User: What chemical problem does this site on UbiX, the 3-polyprenyl-4-hydroxybenzoate carboxy-lyase from Alphaproteobacteria, pose for a minibinder?

The target sequence is MSAPLTPPRVILGVAGASGAVLALEAARHLQTIGAEIDLVASTAAERTLSEEIGPDAFGALSGMATRCHEIGNIGADIASGSVPVSGMIVAPCSMRSLAAIAHGLDDNLLTRAASVQLKERRGWCC

The starting binder is DDDFAEEAVERLRSRRGLRLYPASTDDPFEFLREVVEVLAEADNALVIIVGDGAYIFIDPDPPR

Folding the sequences together gives this model.
């Protein structure tokens, strides 16, 4: 690992699909490599975390994150491409979110952030 | 179900010049660890984990 003063910044998206434990595992691995975590969880994901893991799971996940963003805040810095991020992982992803990302719908912060990572910002970085 | 996910994955492949990264393992937790390490070094990568076996990895273009 090179040791820059700016650790990698990764967006962790969490949708309401089976396998909520994958969100916690992703966060744990991101922490292990020293990455900053921008968490974006849908309301359904909060429920799935509670149902599959326990009532404290969303709080635990949020406590691992560097920044927590509201799913409806499409004005967040990660939604505009104004900040450099290393990438985004959606774990787990719902079929609804997958379809929205595939069709470029950008209807909430999770899908908007994914669109920023795709190709719309490729050419602005020197 | 599987048909819907397959269609969405194919649409992503065709839109962005994505590379579908085949999992080196059937274990989604091991694949997740591998992908996280790649994301730390990437620029504009996007990874989507759907169900037990649908993994989508976008390898960012190298700088020109």
């Amino acid at each position: 690992m090179s040791a820059p003063l700016t650790p990698p910044r990764v967006i962790l998206g969490v949708a309401g699909a089976s396998g909520a434990v994958l969100a916690l595992e992703a966060a744990r691995h991101l922490q292990t490599i020293g990455a900053e975590i921008d968490l974006v969880a849908s309301t359904a994901a909060e429920r799935t975390l509670s149902e599959e893991i326990g009532p404290d799971a969303f709080g635990a996940l949020s406590g691992m994150a560097t920044r927590c963003h509201e799913i409806g805040n499409i004005g967040a810095d990660i939604a505009s491409g104004s900040v450099p991020v290393s990438g985004m992982i959606v774990a787990p992803c719902s079929m609804r979110s997958l379809a929205a990302i595939a069709h470029g719908l950008d209807d909430n912060l999770l899908t908007r952030a994914a669109s920023v990572q795709l190709k719309e910002r490729r050419g602005w970085c020197c | 179900d599987d048909d819907f996910a397959e269609e969405a994955v194919e649409r992503l492949r065709s839109r962005r010049g994505l590379r579908l990264y085949p999992a080196s393992t059937d274990d989604p937790f091991e694949f997740l660890r591998e992908v996280v390490e790649v994301l730390a070094e990437a620029d504009n990568a996007l990874v989507i984990i759907v169900g037990d076996g649908a993994y989508i990895f976008i390898d960012p273009d190298p700088p020109r």

Expert: The site combines largely nonpolar helix faces, a strand edge whose backbone needs hydrogen-bond partners, and polar loops. The binder must cover the greasy surface without stranding polar groups. It starts with its first helix against target M95 to H103, its second against target V21 to I33, and its first strand paired along target M88 to C93. All structures and binding outcomes here are predicted from models of the complex, not measured.

User: What does the binder replacement D43N do in the first round?

Expert: It is predicted to strengthen binding, and this design becomes the current lead. The loop residue only grazes target V85 and S86 in either form. Removing a negative charge may help, but the contacts do not show why.

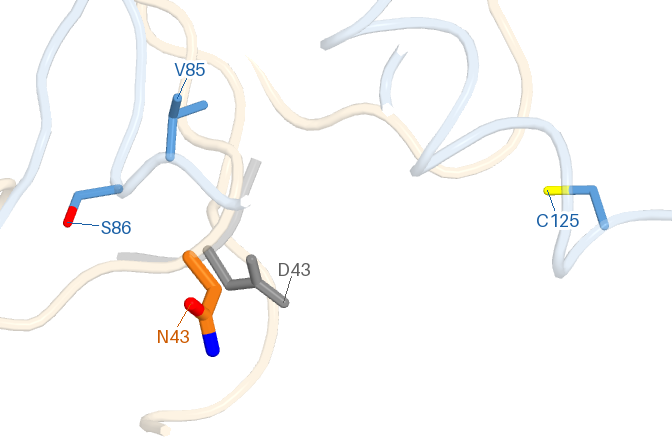
D43N near target V85, S86 and C125, with the old side chain gray, the new one orange and target residues blue. These views use one predicted model apiece and draw its polar contacts as dashes; the text follows the consensus of the predictions, so the two can differ.

User: What about A40R+V47L?

Expert: The pair is predicted to weaken binding greatly, so it is dropped. Binder A40, in the second helix, lies at the fringe of target P8 and I33, while strand residue V47 hydrogen-bonds through its backbone to target M88 and V90 and rests on I89. The variant has no reliable modeled placement, and either larger side chain could be responsible.

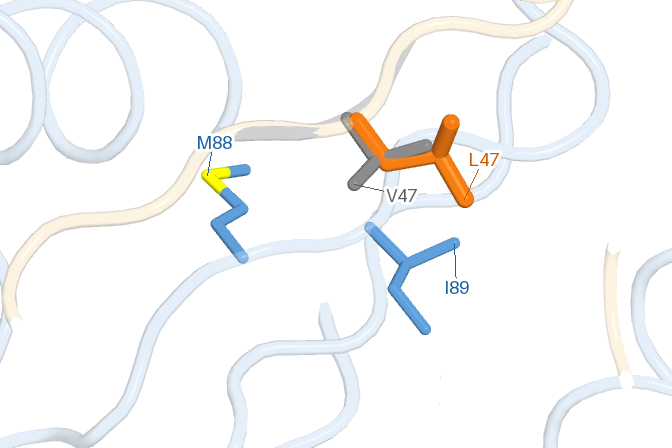
V47L beside target M88 and I89.

User: And I48L, in the binder's strand?

Expert: Predicted binding is essentially unchanged, and the current lead stays. Isoleucine touches target C93, L98 and I101; leucine trades L98 for V90, while binder I49 picks up target I89. This nonpolar patch seems to accept either shape.

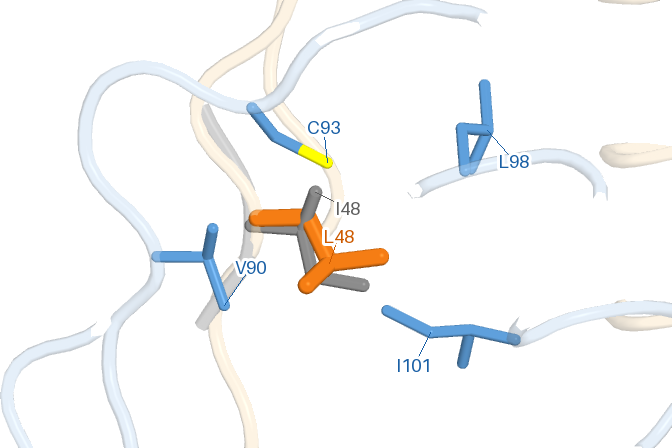
I48L among target V90, C93, L98 and I101.

User: How does R16Y+E37R fare?

Expert: It is predicted to weaken binding and is not kept. In the binder's first helix, R16 rests on target C125, whereas tyrosine lies against L118 and R122. In the second helix, E37 skims target I33, and arginine finds no stable partner.

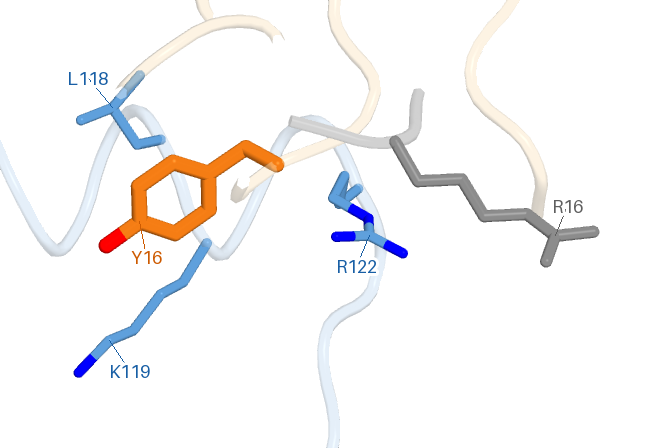
R16Y near target L118, K119 and R122, with the old binder laid onto the new pose.

User: What does R16Y do alone?

Expert: It leaves predicted binding about level, so the current lead stands. The ring again exchanges target C125 for L118 and R122. That points to E37R as the cost in the previous round, perhaps through its charge reversal.

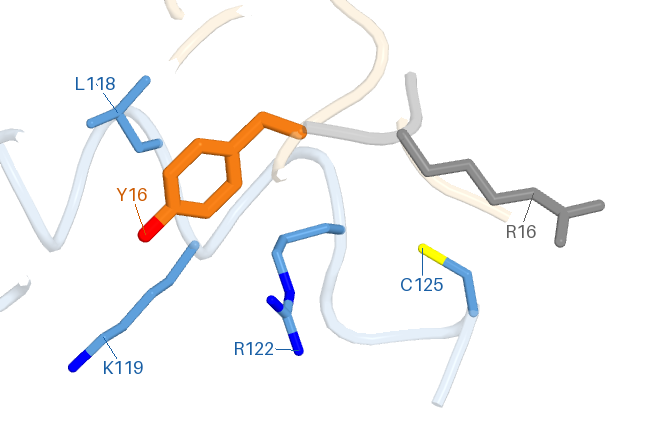
R16Y with target L118, K119, R122 and C125.

User: What happens with A8Y+L12I+V36L?

Expert: Together they are predicted to strengthen binding, and all join the current lead. In the first helix, A8 reaches only target L98, but tyrosine spreads across M95, L98, A99, A102 and H103, although binder F4 loses M95 and A99. I12 keeps target I101 and A102 and adds L118. In the second helix, L36 retains target H29 and L30 and swaps I33 for A26 and I89. Binder E37 and the A40 backbone also gain hydrogen bonds to target H29 and S86, respectively. Fuller nonpolar coverage plausibly helps, though no single replacement can be credited.

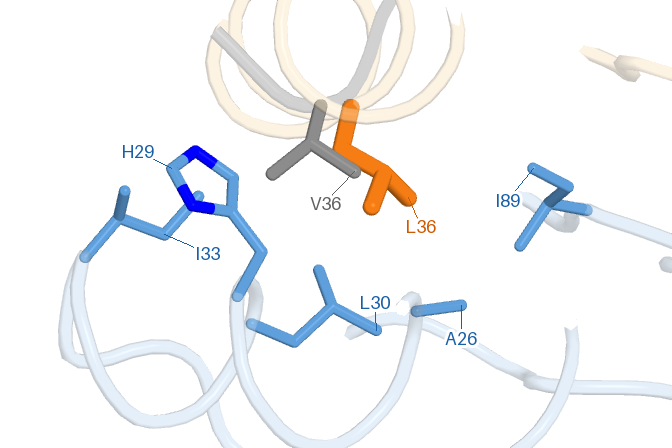
V36L among target A26, H29, L30, I33 and I89.

User: What about R16Y+A45P on this background?

Expert: This combination is predicted to strengthen binding, and both are carried forward. Here binder R16 touches target L118 and hydrogen-bonds to its backbone, but sits close to the positive R121. Tyrosine removes that like-charge pairing and lies on L118 and K119. Proline, lacking an amide hydrogen, gives up the backbone bond from A45 to target S86 but keeps the one to M88, and may stiffen the loop entering the strand. R16Y was neutral on the earlier background, so the gain could reflect proline, the changed surroundings or both.

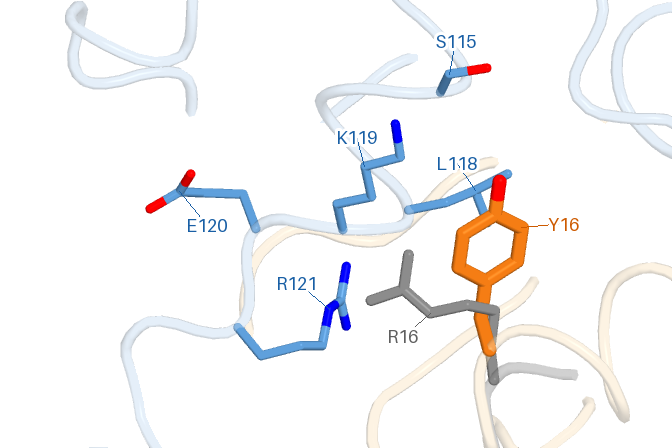
R16Y beside target S115, L118, K119, E120 and R121.

User: What is the result of F29R+N44D?

Expert: They are predicted to weaken binding, and neither is adopted. In the second helix, F29 covers target V21, L22 and E25; arginine gives up that packing for a salt bridge to E25. Binder loop residue N44 hydrogen-bonds to target Q117, to the backbones of S86, Q117 and E120, and through its own backbone to R121. Aspartate keeps only the R121 bond. The salt bridge between binder D59 and target R121 also disappears.

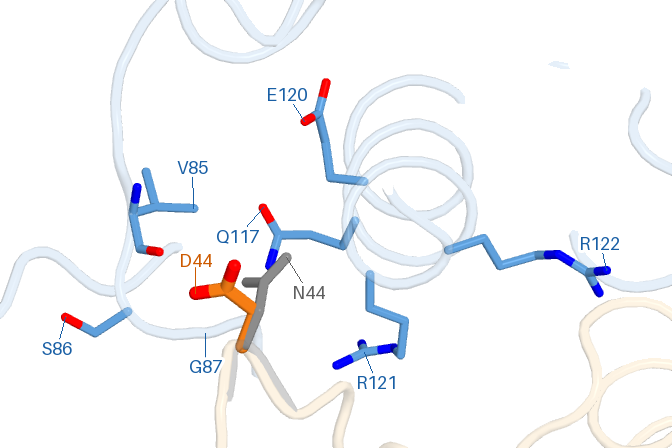
N44D with target V85 to G87, Q117 and E120 to R122.

User: And N44D by itself?

Expert: The replacement is predicted to weaken binding sharply and is discarded. The backbone bonds to target S86 and R121 survive, but the links to Q117 and E120 vanish. Asparagine's amide can donate hydrogen bonds to backbone carbonyls and a charged aspartate cannot, which probably explains the loss.

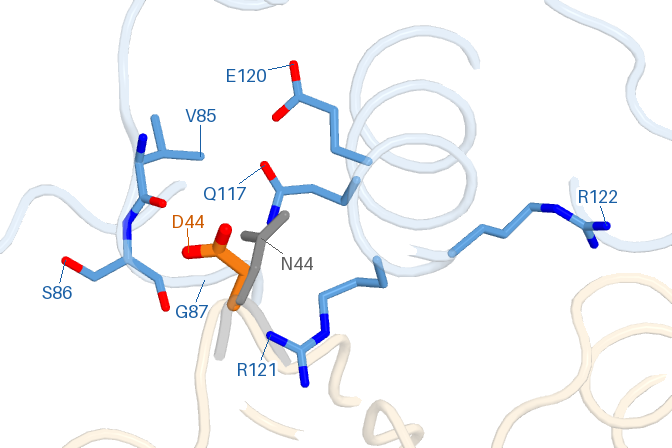
N44D near target S86, Q117, E120 and R121.

User: How does V9H+I49V turn out?

Expert: The prediction is much weaker binding, so the current lead holds. Position 9, in the first helix, touches target L98 either way. Strand position 49 keeps its backbone bonds to target V90 and C93 and its contact with A91, while binder V50 loses L98. These modest shifts hardly explain so large a drop. A polar histidine against leucine, or a smaller valine leaving space, could contribute.

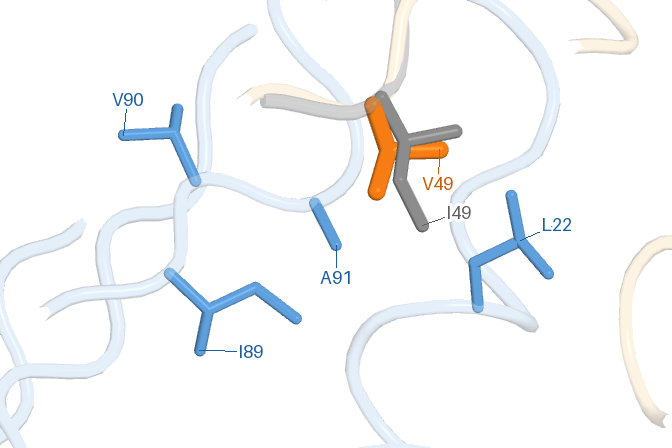
I49V beside target L22, I89, V90 and A91.

User: What comes of L46V+I48L+D59A?

Expert: The set is predicted to weaken binding and is left behind. In the strand, V46 keeps target L118 but trades M88 for Q117, and L48 trades L98 for V90. Binder loop residue 59 loses its salt bridge to target R121, and binder N44 loses hydrogen bonds to S86 and Q117. Since I48L was tolerated earlier, the other replacements are likelier causes.

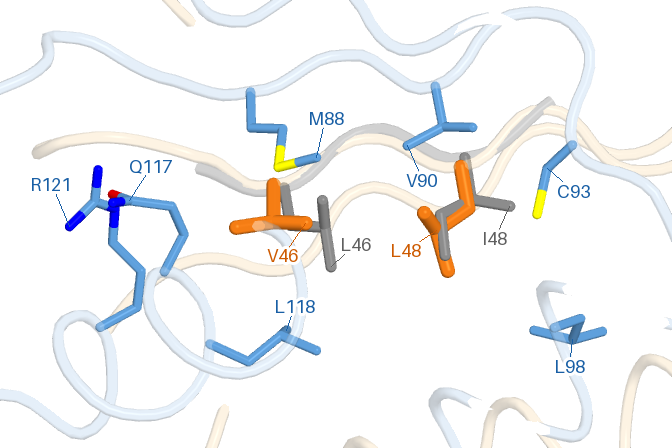
L46V and I48L with target M88, V90, C93, L98, Q117, L118 and R121.

User: What about A5K+F29L+P63K?

Expert: Binding is predicted to weaken, and the current lead is retained. Binder position 5 still touches target M95, while L29 keeps L22 and E25 but no longer reaches V21. Near the binder's tail, K63 brushes target R121, G123 and W124, where proline has no lasting contact, and the D59 salt bridge is lost. Reduced packing or added positive charge near R121 might be responsible.

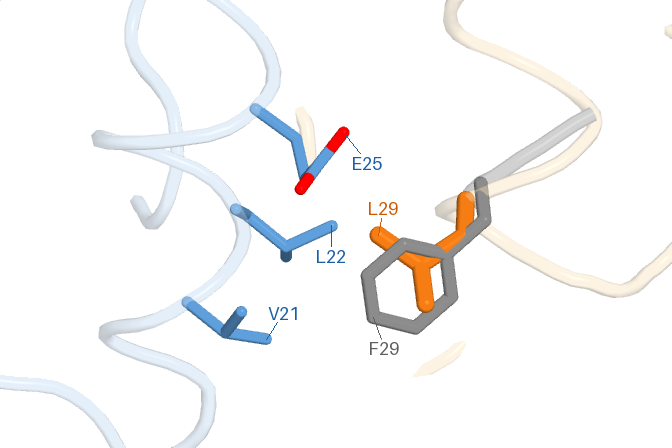
F29L against target V21, L22 and E25.

User: What does V47K do?

Expert: It is predicted to weaken binding severely, so valine stays. The binder shifts position: residue 47 loses its backbone bonds to target M88 and V90 and its packing on I89, meeting Q117 and R121 instead. Binder I48 now pairs with M88. A long, charged side chain apparently cannot occupy valine's nonpolar seat, and the strand slips.

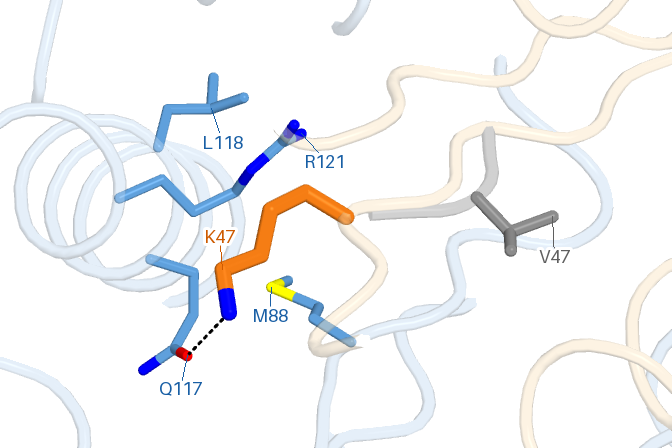
V47K with target M88, Q117, L118 and R121, with the old binder laid onto the new pose.

User: And Y16F+L32Y+L36I?

Expert: They make no real difference to predicted binding and are not taken up. F16 still lies on target L118 and K119, suggesting that the tyrosine hydroxyl is dispensable. In the second helix, Y32 keeps target E25, A26 and H29 and adds a hydrogen bond to the L22 backbone, while I36 preserves the contacts with H29 and I33.

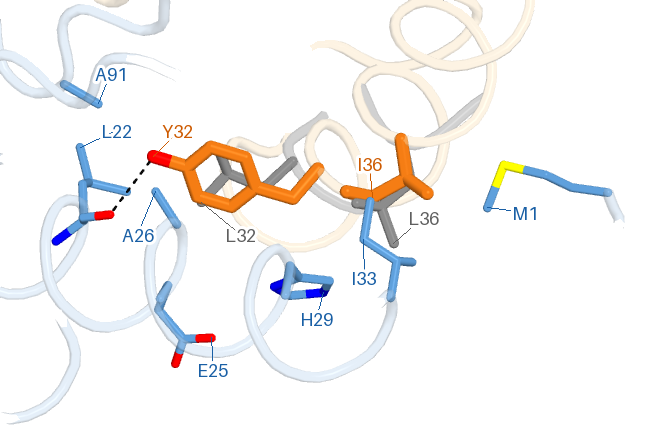
L32Y and L36I near target L22, E25, A26, H29 and I33.

User: How does Y8H+R11E+L32H compare?

Expert: It is predicted to weaken binding, leaving the current lead in place. Each position loses some reach: H8 no longer touches target M95 or H103, E11 in the same helix keeps A102 but loses H103, and H32 loses A26. Binder R15 gains a hydrogen bond to the target A102 backbone, but that seems not to offset the thinner packing.

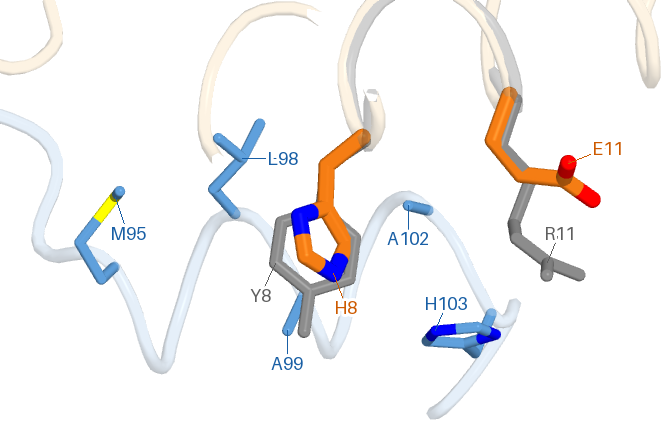
Y8H and R11E beside target M95, L98, A99, A102 and H103.

User: What happens with E37R+N44D?

Expert: This pair is predicted to weaken binding, and neither replacement is kept. Binder position 37 has no persistent target contact with either charge. D44 holds the backbone bond to target S86 and touches R121, but loses the hydrogen bonds to Q117, E120 and R121. The contacts do not explain why the drop is smaller than with N44D alone.

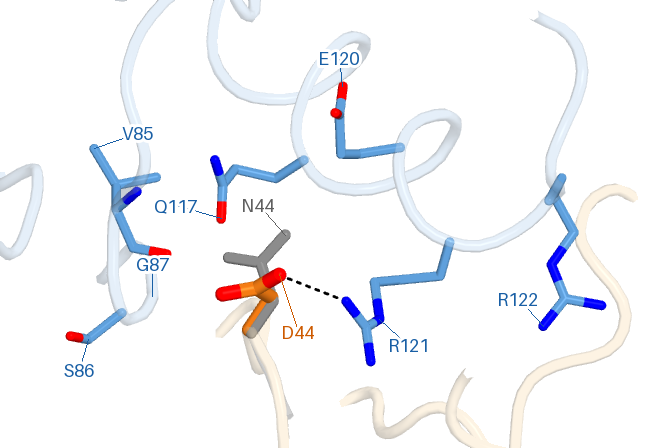
N44D among target S86, Q117, E120 and R121.

User: Which design is best overall?

Expert: The one from the seventh round, carrying A8Y+L12I+R16Y+V36L+D43N+A45P. It is predicted to bind far more strongly than the start, with a confidently modeled interface.

Its sequence is DDDFAEEYVERIRSRYGLRLYPASTDDPFEFLREVLEVLAEANNPLVIIVGDGAYIFIDPDPPR

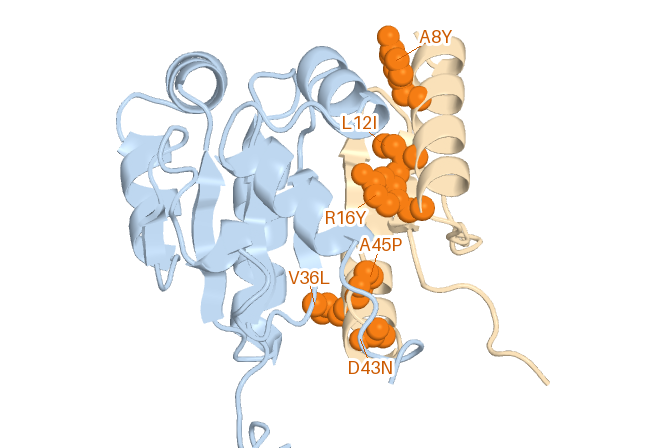
The whole final complex, with the target pale blue, the binder pale orange and side chains that differ from the start as orange spheres.

User: What does this target want from a binder?

Expert: The predictions favor a strand paired with target M88, V90 and C93, carrying nonpolar side chains: binder L46, V47, isoleucine or leucine at 48, and I49. Just before it, they favor N44, whose amide donates hydrogen bonds near target Q117 and E120, alongside neutral N43 and P45.

On the first helix, the preferred design has Y8 and I12 covering the nonpolar face around target L98 and A102, R11 reaching H103, and an aromatic ring at 16 against L118. On the second, it has F29 over target V21 and L22, with bulky, mostly nonpolar residues at 32 and 36. Binder D59 supplies a negative partner for target R121. Most of these helix and charge preferences rest on grouped replacements, so they are less certain.

The clearest things to avoid are lysine at binder position 47 and aspartate at 44. The predictions also disfavor arginine at 37, and combinations that put smaller or more polar side chains against the target's nonpolar surfaces.